Researcher: How does a binder cover exposed hydrophobic side chains when charged groups lie right beside them? That is the problem at this site on a STAS/SEC14 domain-containing protein from Polyangiaceae.

The target sequence is: MREGEVFRSDHFIATREAGGRLFRLKRTTMPLDDRGIADAVAFFERFVATSLRSHYVILLDSRDAPMTGDPDMERRVKAAGVTMLTGFARSAILVRTALGKLQATRLTRESRRVPVFGDEAAALEYLLDGISLE

The starting minibinder, 91 residues long, is: SKEEQEEYDKEFKYYVFKYVAKLLKKIKKAKSEKKKKKIFNELAKFADEVLPIAKDEELKIFMELVKKNKGNEKFAEEQIEILEKYLKENA

Predicted complex (target, then binder):
């Protein structure tokens, strides 16, 4: 079993869960900035190569992420998110508040199907449905 | 940019008004005072989430009114018509 923390920065913590089949990218309360985006890109380039992604599911756990009204940062995060999520078997976003759900849904409306959940159990059920944990 | 901020603010306002209109309609359809109170509480909570990041003045004023009119069914019914007109015109 290869569960556990695989990366940590001021902005997020990446963890392997569910027998190593799930990546959780947990945002901290640190507002996202250029360093946070660069760290996320480096993590995905180093640890989760595109050709290997189809064996994993990914959960973007944004429950603690601060909300921002900065359209430039929002655009950059949206673009980075599209690149980082490409190739995973399933992706989901987990939020805490109604505003968080509204914003995440708005940001993903034009890209790949990335469901937004307010309940962790529901998000995990979606991500792991039909996944064999041999 | 200033134009990018204006587009964001307009889109954000539209989605916020749409969600508020949805909840106000649920108040109108609710059969019990307990259910109505629950939805008014959700509206107030949502307003508290929106206000810190709202930059559009109309949006800020409206969300403050939503908070101040917690429990006010007449206010809720009146706002449905106003919001539906706005949403139709800005769809």
């Amino acid at each position: 079993m290869r569960e556990g923390e695989v990366f940590r920065s001021d902005h997020f913590i990446a963890t392997r869960e569910a027998g190593g089949r799930l990546f959780r990218l947990k945002r901290t309360t640190m507002p996202l900035d250029d360093r946070g985006i660069a760290d996320a890109v480096a993590f995905f380039e180093r640890f989760v190569a595109t050709s290997l992604r189809s064996h994993y599911v990914i959960l973007l756990d944004s429950r603690d992420a601060p909300m921002t009204g900065d359209p430039d940062m929002e655009r950059r995060v949206k673009a980075a998110g599209v690149t980082m999520l490409t190739g995973f078997a399933r992706s989901a976003i987990l939020v805490r508040t109604a505003l968080g759900k509204l914003q995440a849904t708005r940001l993903t409306r034009e890209s790949r199907r990335v469901p937004v959940f307010g309940d962790e159990a529901a998000a995990l059920e979606y991500l792991l449905d039909g996944i064999s944990l041999e | 940019s200033k134009e990018e901020q204006e587009e964001y603010d307009k889109e954000f306002k539209y989605y916020v008004f749409k969600y508020v209109a949805k909840l106000l309609k649920k108040i109108k359809k609710a059969k019990s005072e307990k259910k109505k109170k629950k939805i008014f509480n959700e509206l107030a909570k949502f307003a508290d989430e929106v206000l810190p990041i709202a930059k559009d003045e109309e949006l800020k004023i409206f969300m403050e009114l939503v908070k101040k009119n917690k429990g006010n069914e007449k206010f809720a019914e009146e706002q449905i018509e106003i919001l539906e007109k706005y949403l139709k015109e800005n769809a």

Modeller: The target offers a nonpolar patch at A98, L99 and L102, bordered by R106 and R109, and a proline, P71, among acidic residues. On binder helix 1, E4, Q5 and Y8 surround that proline, E11 pairs with the arginines, and F12, Y15 and Y19 meet the patch. Helix 2 adds F46, E49 and I53 around target L99. All structures and outcomes here are computed predictions, with nothing measured in a lab. Each candidate is compared with its parent, the best design so far.

Researcher: What happens with E4->V, Y15->D and I61->A?

Modeller: That candidate ranks lower. V4 keeps contact with target P71 but gives up a salt bridge to R75. D15 stays against target L102 and pairs with R106, while binder E11 loses its bridge to R109. Position 61, in helix 3, makes no steady target contact. The neighboring acids may compete for one arginine, though no substitution is isolated.

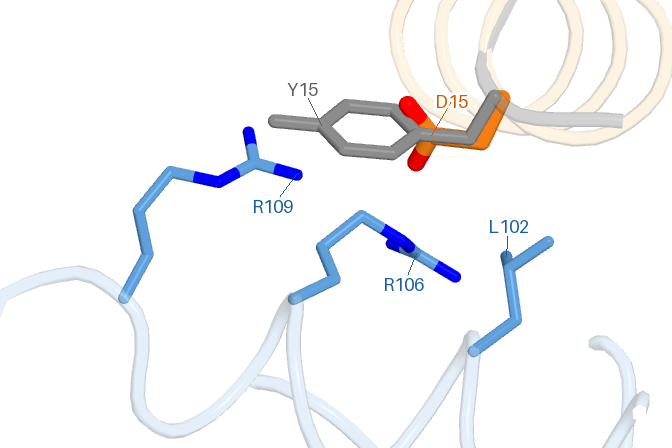
Y15->D is shown near target L102, R106 and R109, with the old side chain gray, the new one orange and target residues blue. Each close-up shows one of several predicted models, with close polar atoms joined by dashes; the description keeps to bonds found in a majority of the models.

Researcher: And Y15->D with K18->E and L59->N?

Modeller: The predicted effect is negative. D15 again trades ring packing on target R106 for a salt bridge, and binder E11 and F12 again lose target R109 and Q103, respectively. Binder positions 18 and 59 lie off the interface. The repetition suggests that aspartate fits poorly in this setting, although replacing a leucine could also disturb the fold.

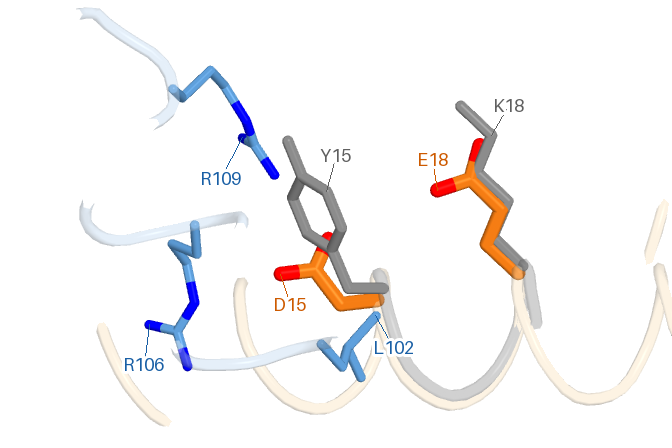
Y15->D and K18->E appear with target L102, R106 and R109.

Researcher: What about F46->I and E49->I, in helix 2?

Modeller: They rank far worse, and the binder cannot be placed reliably. In the parent, F46 spans target A98, L99 and L102, while E49 hydrogen bonds to the L99 backbone. Isoleucine supplies neither a broad ring nor a polar tip, so either loss might matter.

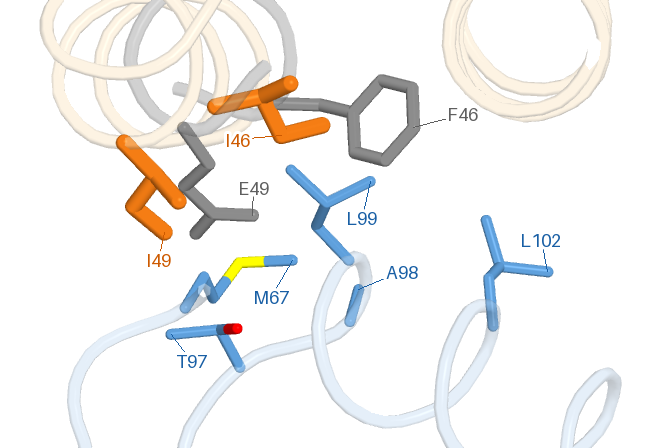
F46->I and E49->I are drawn with target T97, A98, L99 and L102.

Researcher: How do E49->D and A91->S fare?

Modeller: The ranking is about the same, so the parent stays. The shorter D49 still touches target L99 but loses the backbone hydrogen bond and the T97 contact, while binder V50 moves against L99. Binder position 91 is in a loop off the interface. That hydrogen bond therefore seems dispensable.

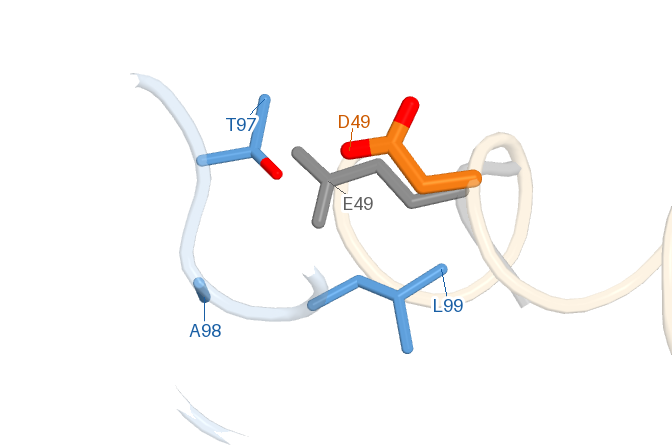
E49->D is shown beside target T97, A98 and L99.

Researcher: What do D48->S and E81->P do?

Modeller: This candidate ranks higher and becomes the parent. Neither position 48 in helix 2 nor position 81 in helix 4 has a steady target contact, before or after, so the contacts do not explain the gain.

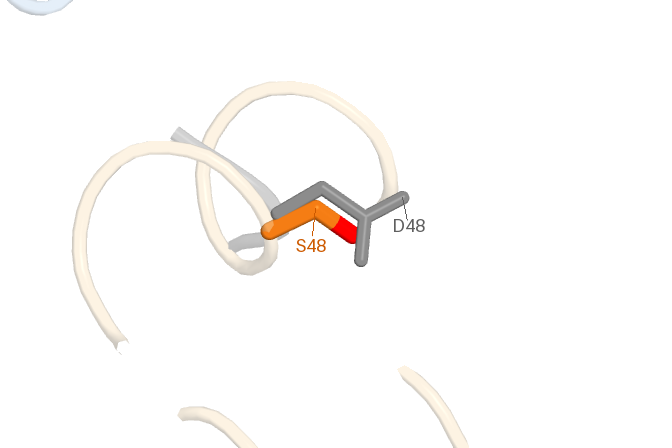
D48->S is shown with no target residue near enough to draw.

Researcher: From that parent, what about Y8->S and Y15->W?

Modeller: The calculation strongly disfavors them. Binder Y8 lies across target G69, P71, E74 and R106 and hydrogen bonds to Q103. Serine keeps only P71 and a hydrogen bond to E74. W15 extends the tyrosine's contacts to target T105 and R109. I suspect the missing ring at position 8, but the bulkier tryptophan could contribute.

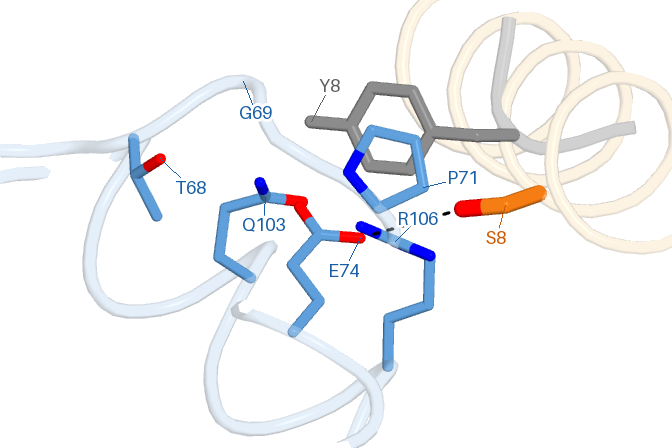
Y8->S appears with target G69, P71, E74, Q103 and R106.

Researcher: Suppose helix 2 takes F46->L, E49->Q and I53->R.

Modeller: That ranks far lower, with no dependable bound arrangement. All three parent residues touch target L99. Leucine offers less surface than phenylalanine, glutamine removes a negative charge, and arginine brings a positive one to a nonpolar contact. Any of these could upset the fit.

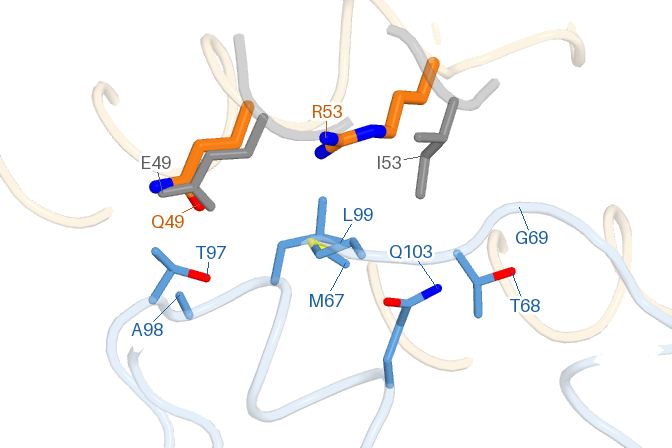
I53->R and E49->Q are drawn with target residues including M67, T97 and L99.

Researcher: What comes of Y8->E and F12->G?

Modeller: The predicted effect is strongly negative, and the binder docks differently. E8 leaves the target's P71 region to touch T97 and pair with R96. Where F12 covers target L99, L102 and Q103, glycine only grazes M67 and L99. The rings probably help set the orientation, and glycine may also loosen helix 1.

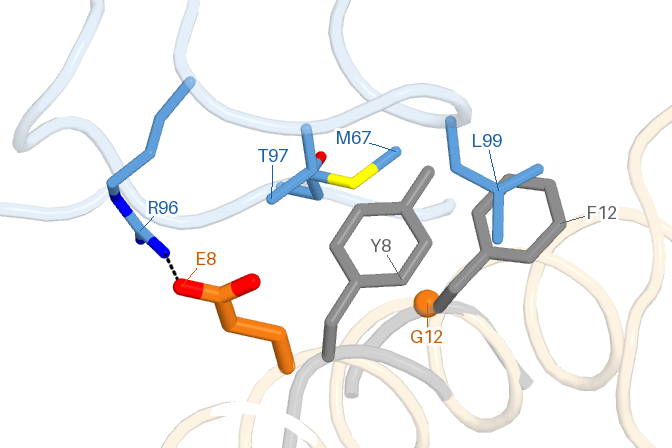
Y8->E and F12->G are shown with target M67, R96, T97 and L99, the old binder laid onto the new pose.

Researcher: And E4->L together with Y8->S?

Modeller: The pair ranks much worse. L4 exchanges the salt bridge with target R75 for contact with P71. S8 again reaches only target P71 and E74, and binder I53 slips off L99. With serine at position 8 in two poorly ranked candidates, its hydrogen bond looks like inadequate compensation for a ring.

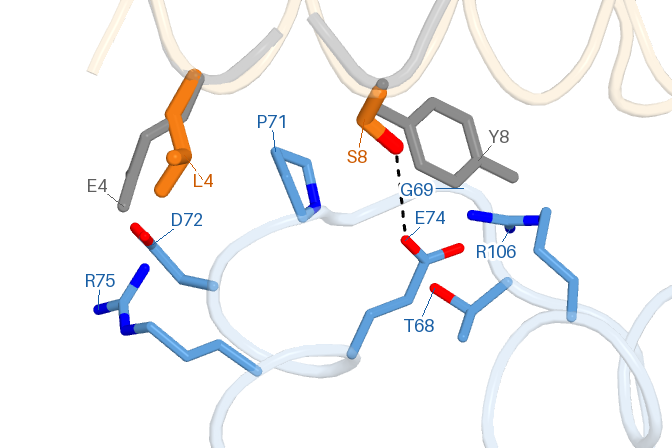
E4->L and Y8->S appear with target P71, D72, E74 and R75.

Researcher: What about larger rings, Y15->W and F46->W?

Modeller: They are computed to be highly unfavorable, and no trustworthy complex emerges. In the parent, Y15 and F46 both rest on target L102 from different helices. Enlarging both may overcrowd that space, but this is only an inference.

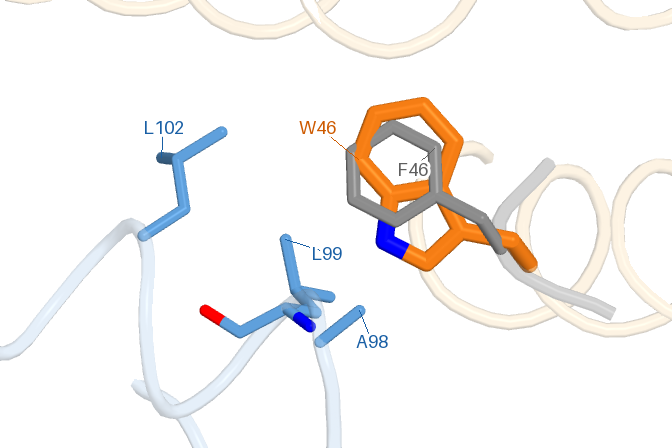
F46->W is drawn with target A98, L99 and L102.

Researcher: How does a candidate with E11->D, F12->W and V16->Q compare?

Modeller: It ranks far below the parent, and its placement is uncertain. The substitutions shorten the acid that bridges target R106 and R109, enlarge the ring on L99, L102 and Q103, and put a polar group where valine brushes L102. Crowding over the nonpolar patch is plausible, but the effects cannot be separated.

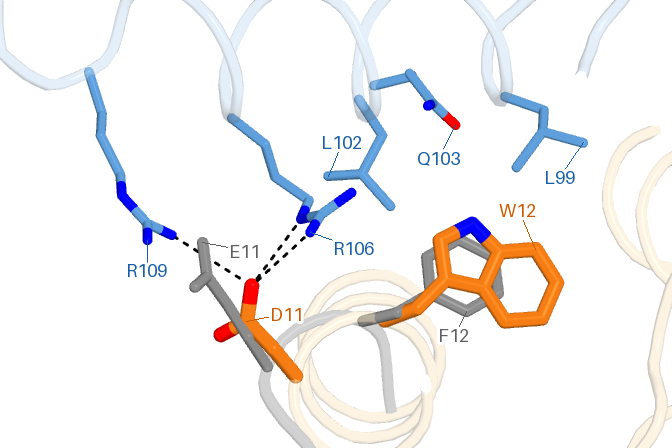
F12->W and E11->D are shown with target L99, L102, Q103, R106 and R109.

Researcher: What is the effect of Q5->R and E11->K?

Modeller: They are disfavored by the calculation. R5 keeps target P71 and adds a hydrogen bond to the G69 backbone. K11 loses the glutamate's salt bridges and has no steady target contact, while binder F12 loses L102. A positive side chain facing the target's arginines is the likelier liability.

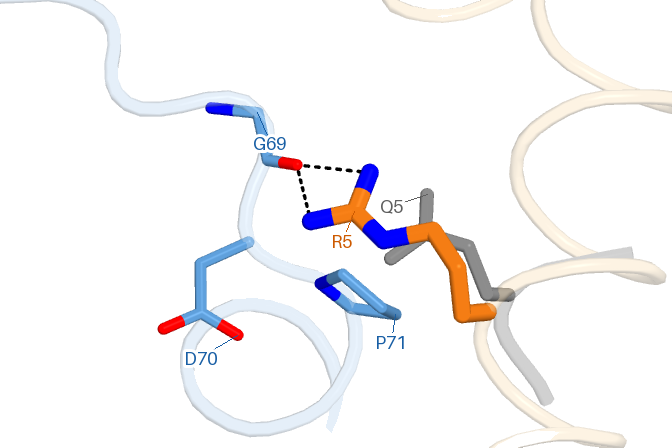
Q5->R appears beside target G69, D70 and P71.

Researcher: And Q5->M with E49->I?

Modeller: This ranks far worse, leaving no reliable docking to inspect. In the parent, Q5 touches target P71, and E49 lies against T97 and L99. Since aspartate is tolerated at binder position 49, isoleucine may be unsuitable because it lacks the charge or branches close to the backbone. The methionine's share is unknown.

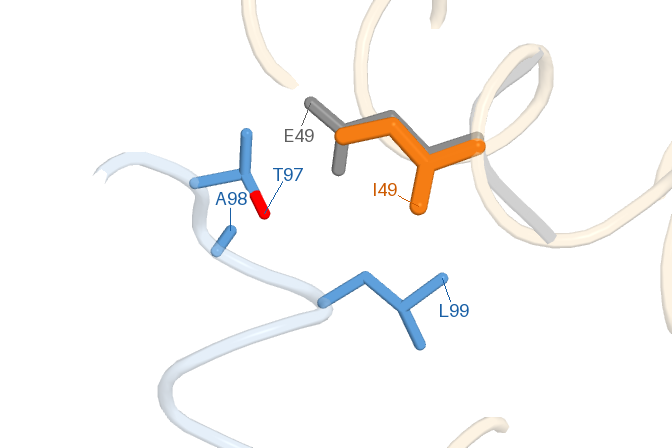
E49->I is shown with target T97, A98 and L99, the variant laid onto the parent's pose.

Researcher: What about combining E4->V and E49->D?

Modeller: The predicted effect is positive, and both pass into the new parent. V4 gives up the salt bridge to target R75, but rests on P71 and removes a negative charge near D72. D49 keeps target L99 while losing T97 and the backbone hydrogen bond, and binder V50 replaces I53 on L99. Because E49->D is roughly neutral in an earlier candidate, valine may supply the gain, though it is never tested alone and also occurs in a lower-ranked combination.

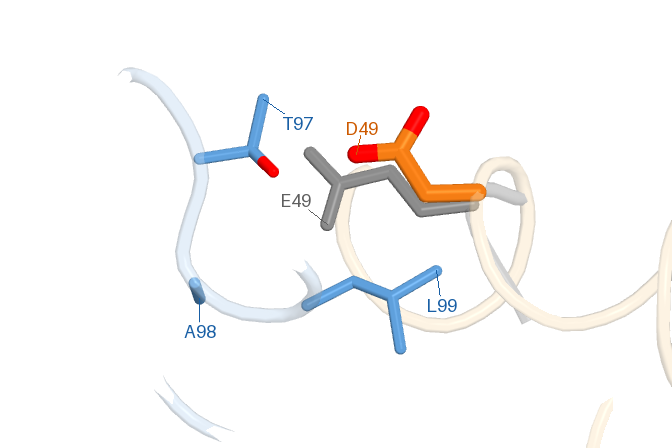
E49->D is drawn against target T97, A98 and L99.

Researcher: On that parent, what follows from Y8->A, E11->Q and D49->V?

Modeller: The candidate ranks much lower, with no credible placement on the target. It removes the ring covering target G69, P71 and E74, the charge paired with R106 and R109, and the acid beside L99. Several parts of the interface probably suffer at once.

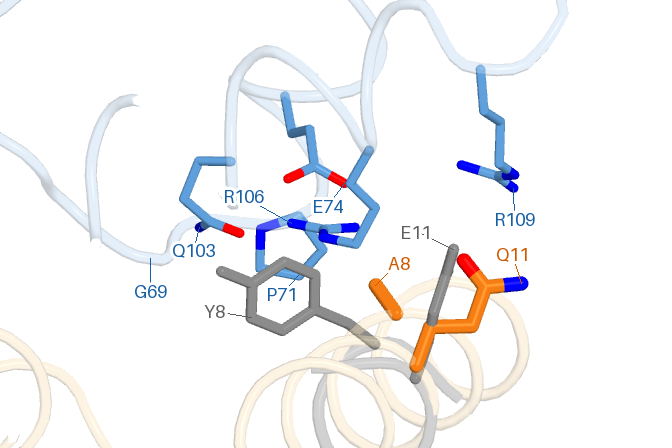
Y8->A and E11->Q appear with target P71, E74, R106 and R109, the variant laid onto the parent's pose.

Researcher: And E11->S, Y15->D and L43->A?

Modeller: These are favored by the calculation, and all are kept. D15 stays on target L102 and now forms salt bridges with both R106 and R109, taking over from binder E11. S11 hydrogen bonds to target R106, and binder F12 gains contact with it too. Binder Y8 and F12 lose target Q103, and position 43 remains off the interface.

Y15->D ranks lower in both candidates that retain E11, so serine may free the arginines for the aspartate. That is an inference, since L43->A and the parent also differ.

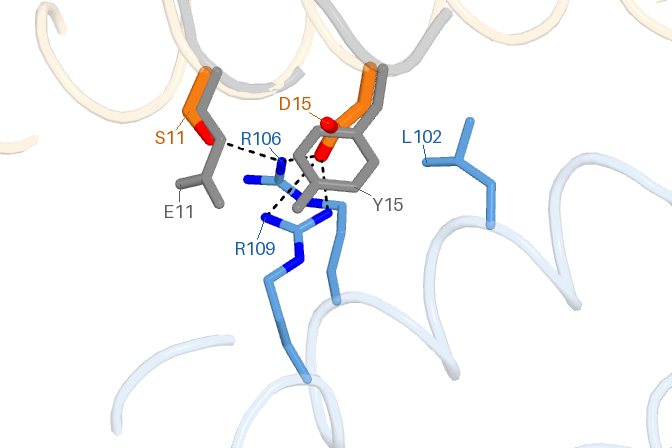
Y15->D and E11->S are shown with target L102, R106 and R109.

Researcher: Which design is best overall?

Modeller: That last candidate, which ranks far above the start and has a confidently predicted interface. It carries E4->V, E11->S, Y15->D, L43->A, D48->S, E49->D and E81->P.

Its sequence is: SKEVQEEYDKSFKYDVFKYVAKLLKKIKKAKSEKKKKKIFNEAAKFASDVLPIAKDEELKIFMELVKKNKGNEKFAEEQIPILEKYLKENA

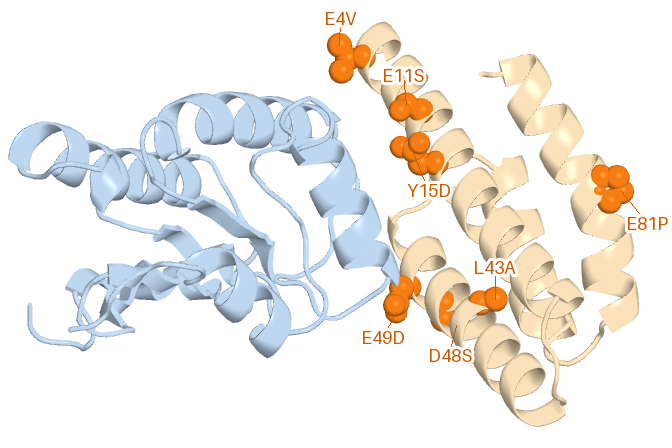
The whole final complex shows the target in pale blue, the binder in pale orange and side chains that differ from the start as orange spheres.

Researcher: So what does this target want from a binder?

Modeller: The predictions favor keeping the binder's aromatic framework: Y8 over target P71, and F12 and F46 over L99 and L102. Around it, they favor a small nonpolar residue at binder position 4 and an acid at 49, with either glutamate or aspartate acceptable there. For target R106 and R109, the preferred arrangement is a single acid at binder position 15 with a small hydrogen-bonding neighbor at 11.

Because the substitutions come in groups, the warnings are tentative. The predictions argue against shrinking or enlarging the framework rings, putting branched nonpolar residues at 49, facing the arginines with lysine, or placing acids at both 11 and 15.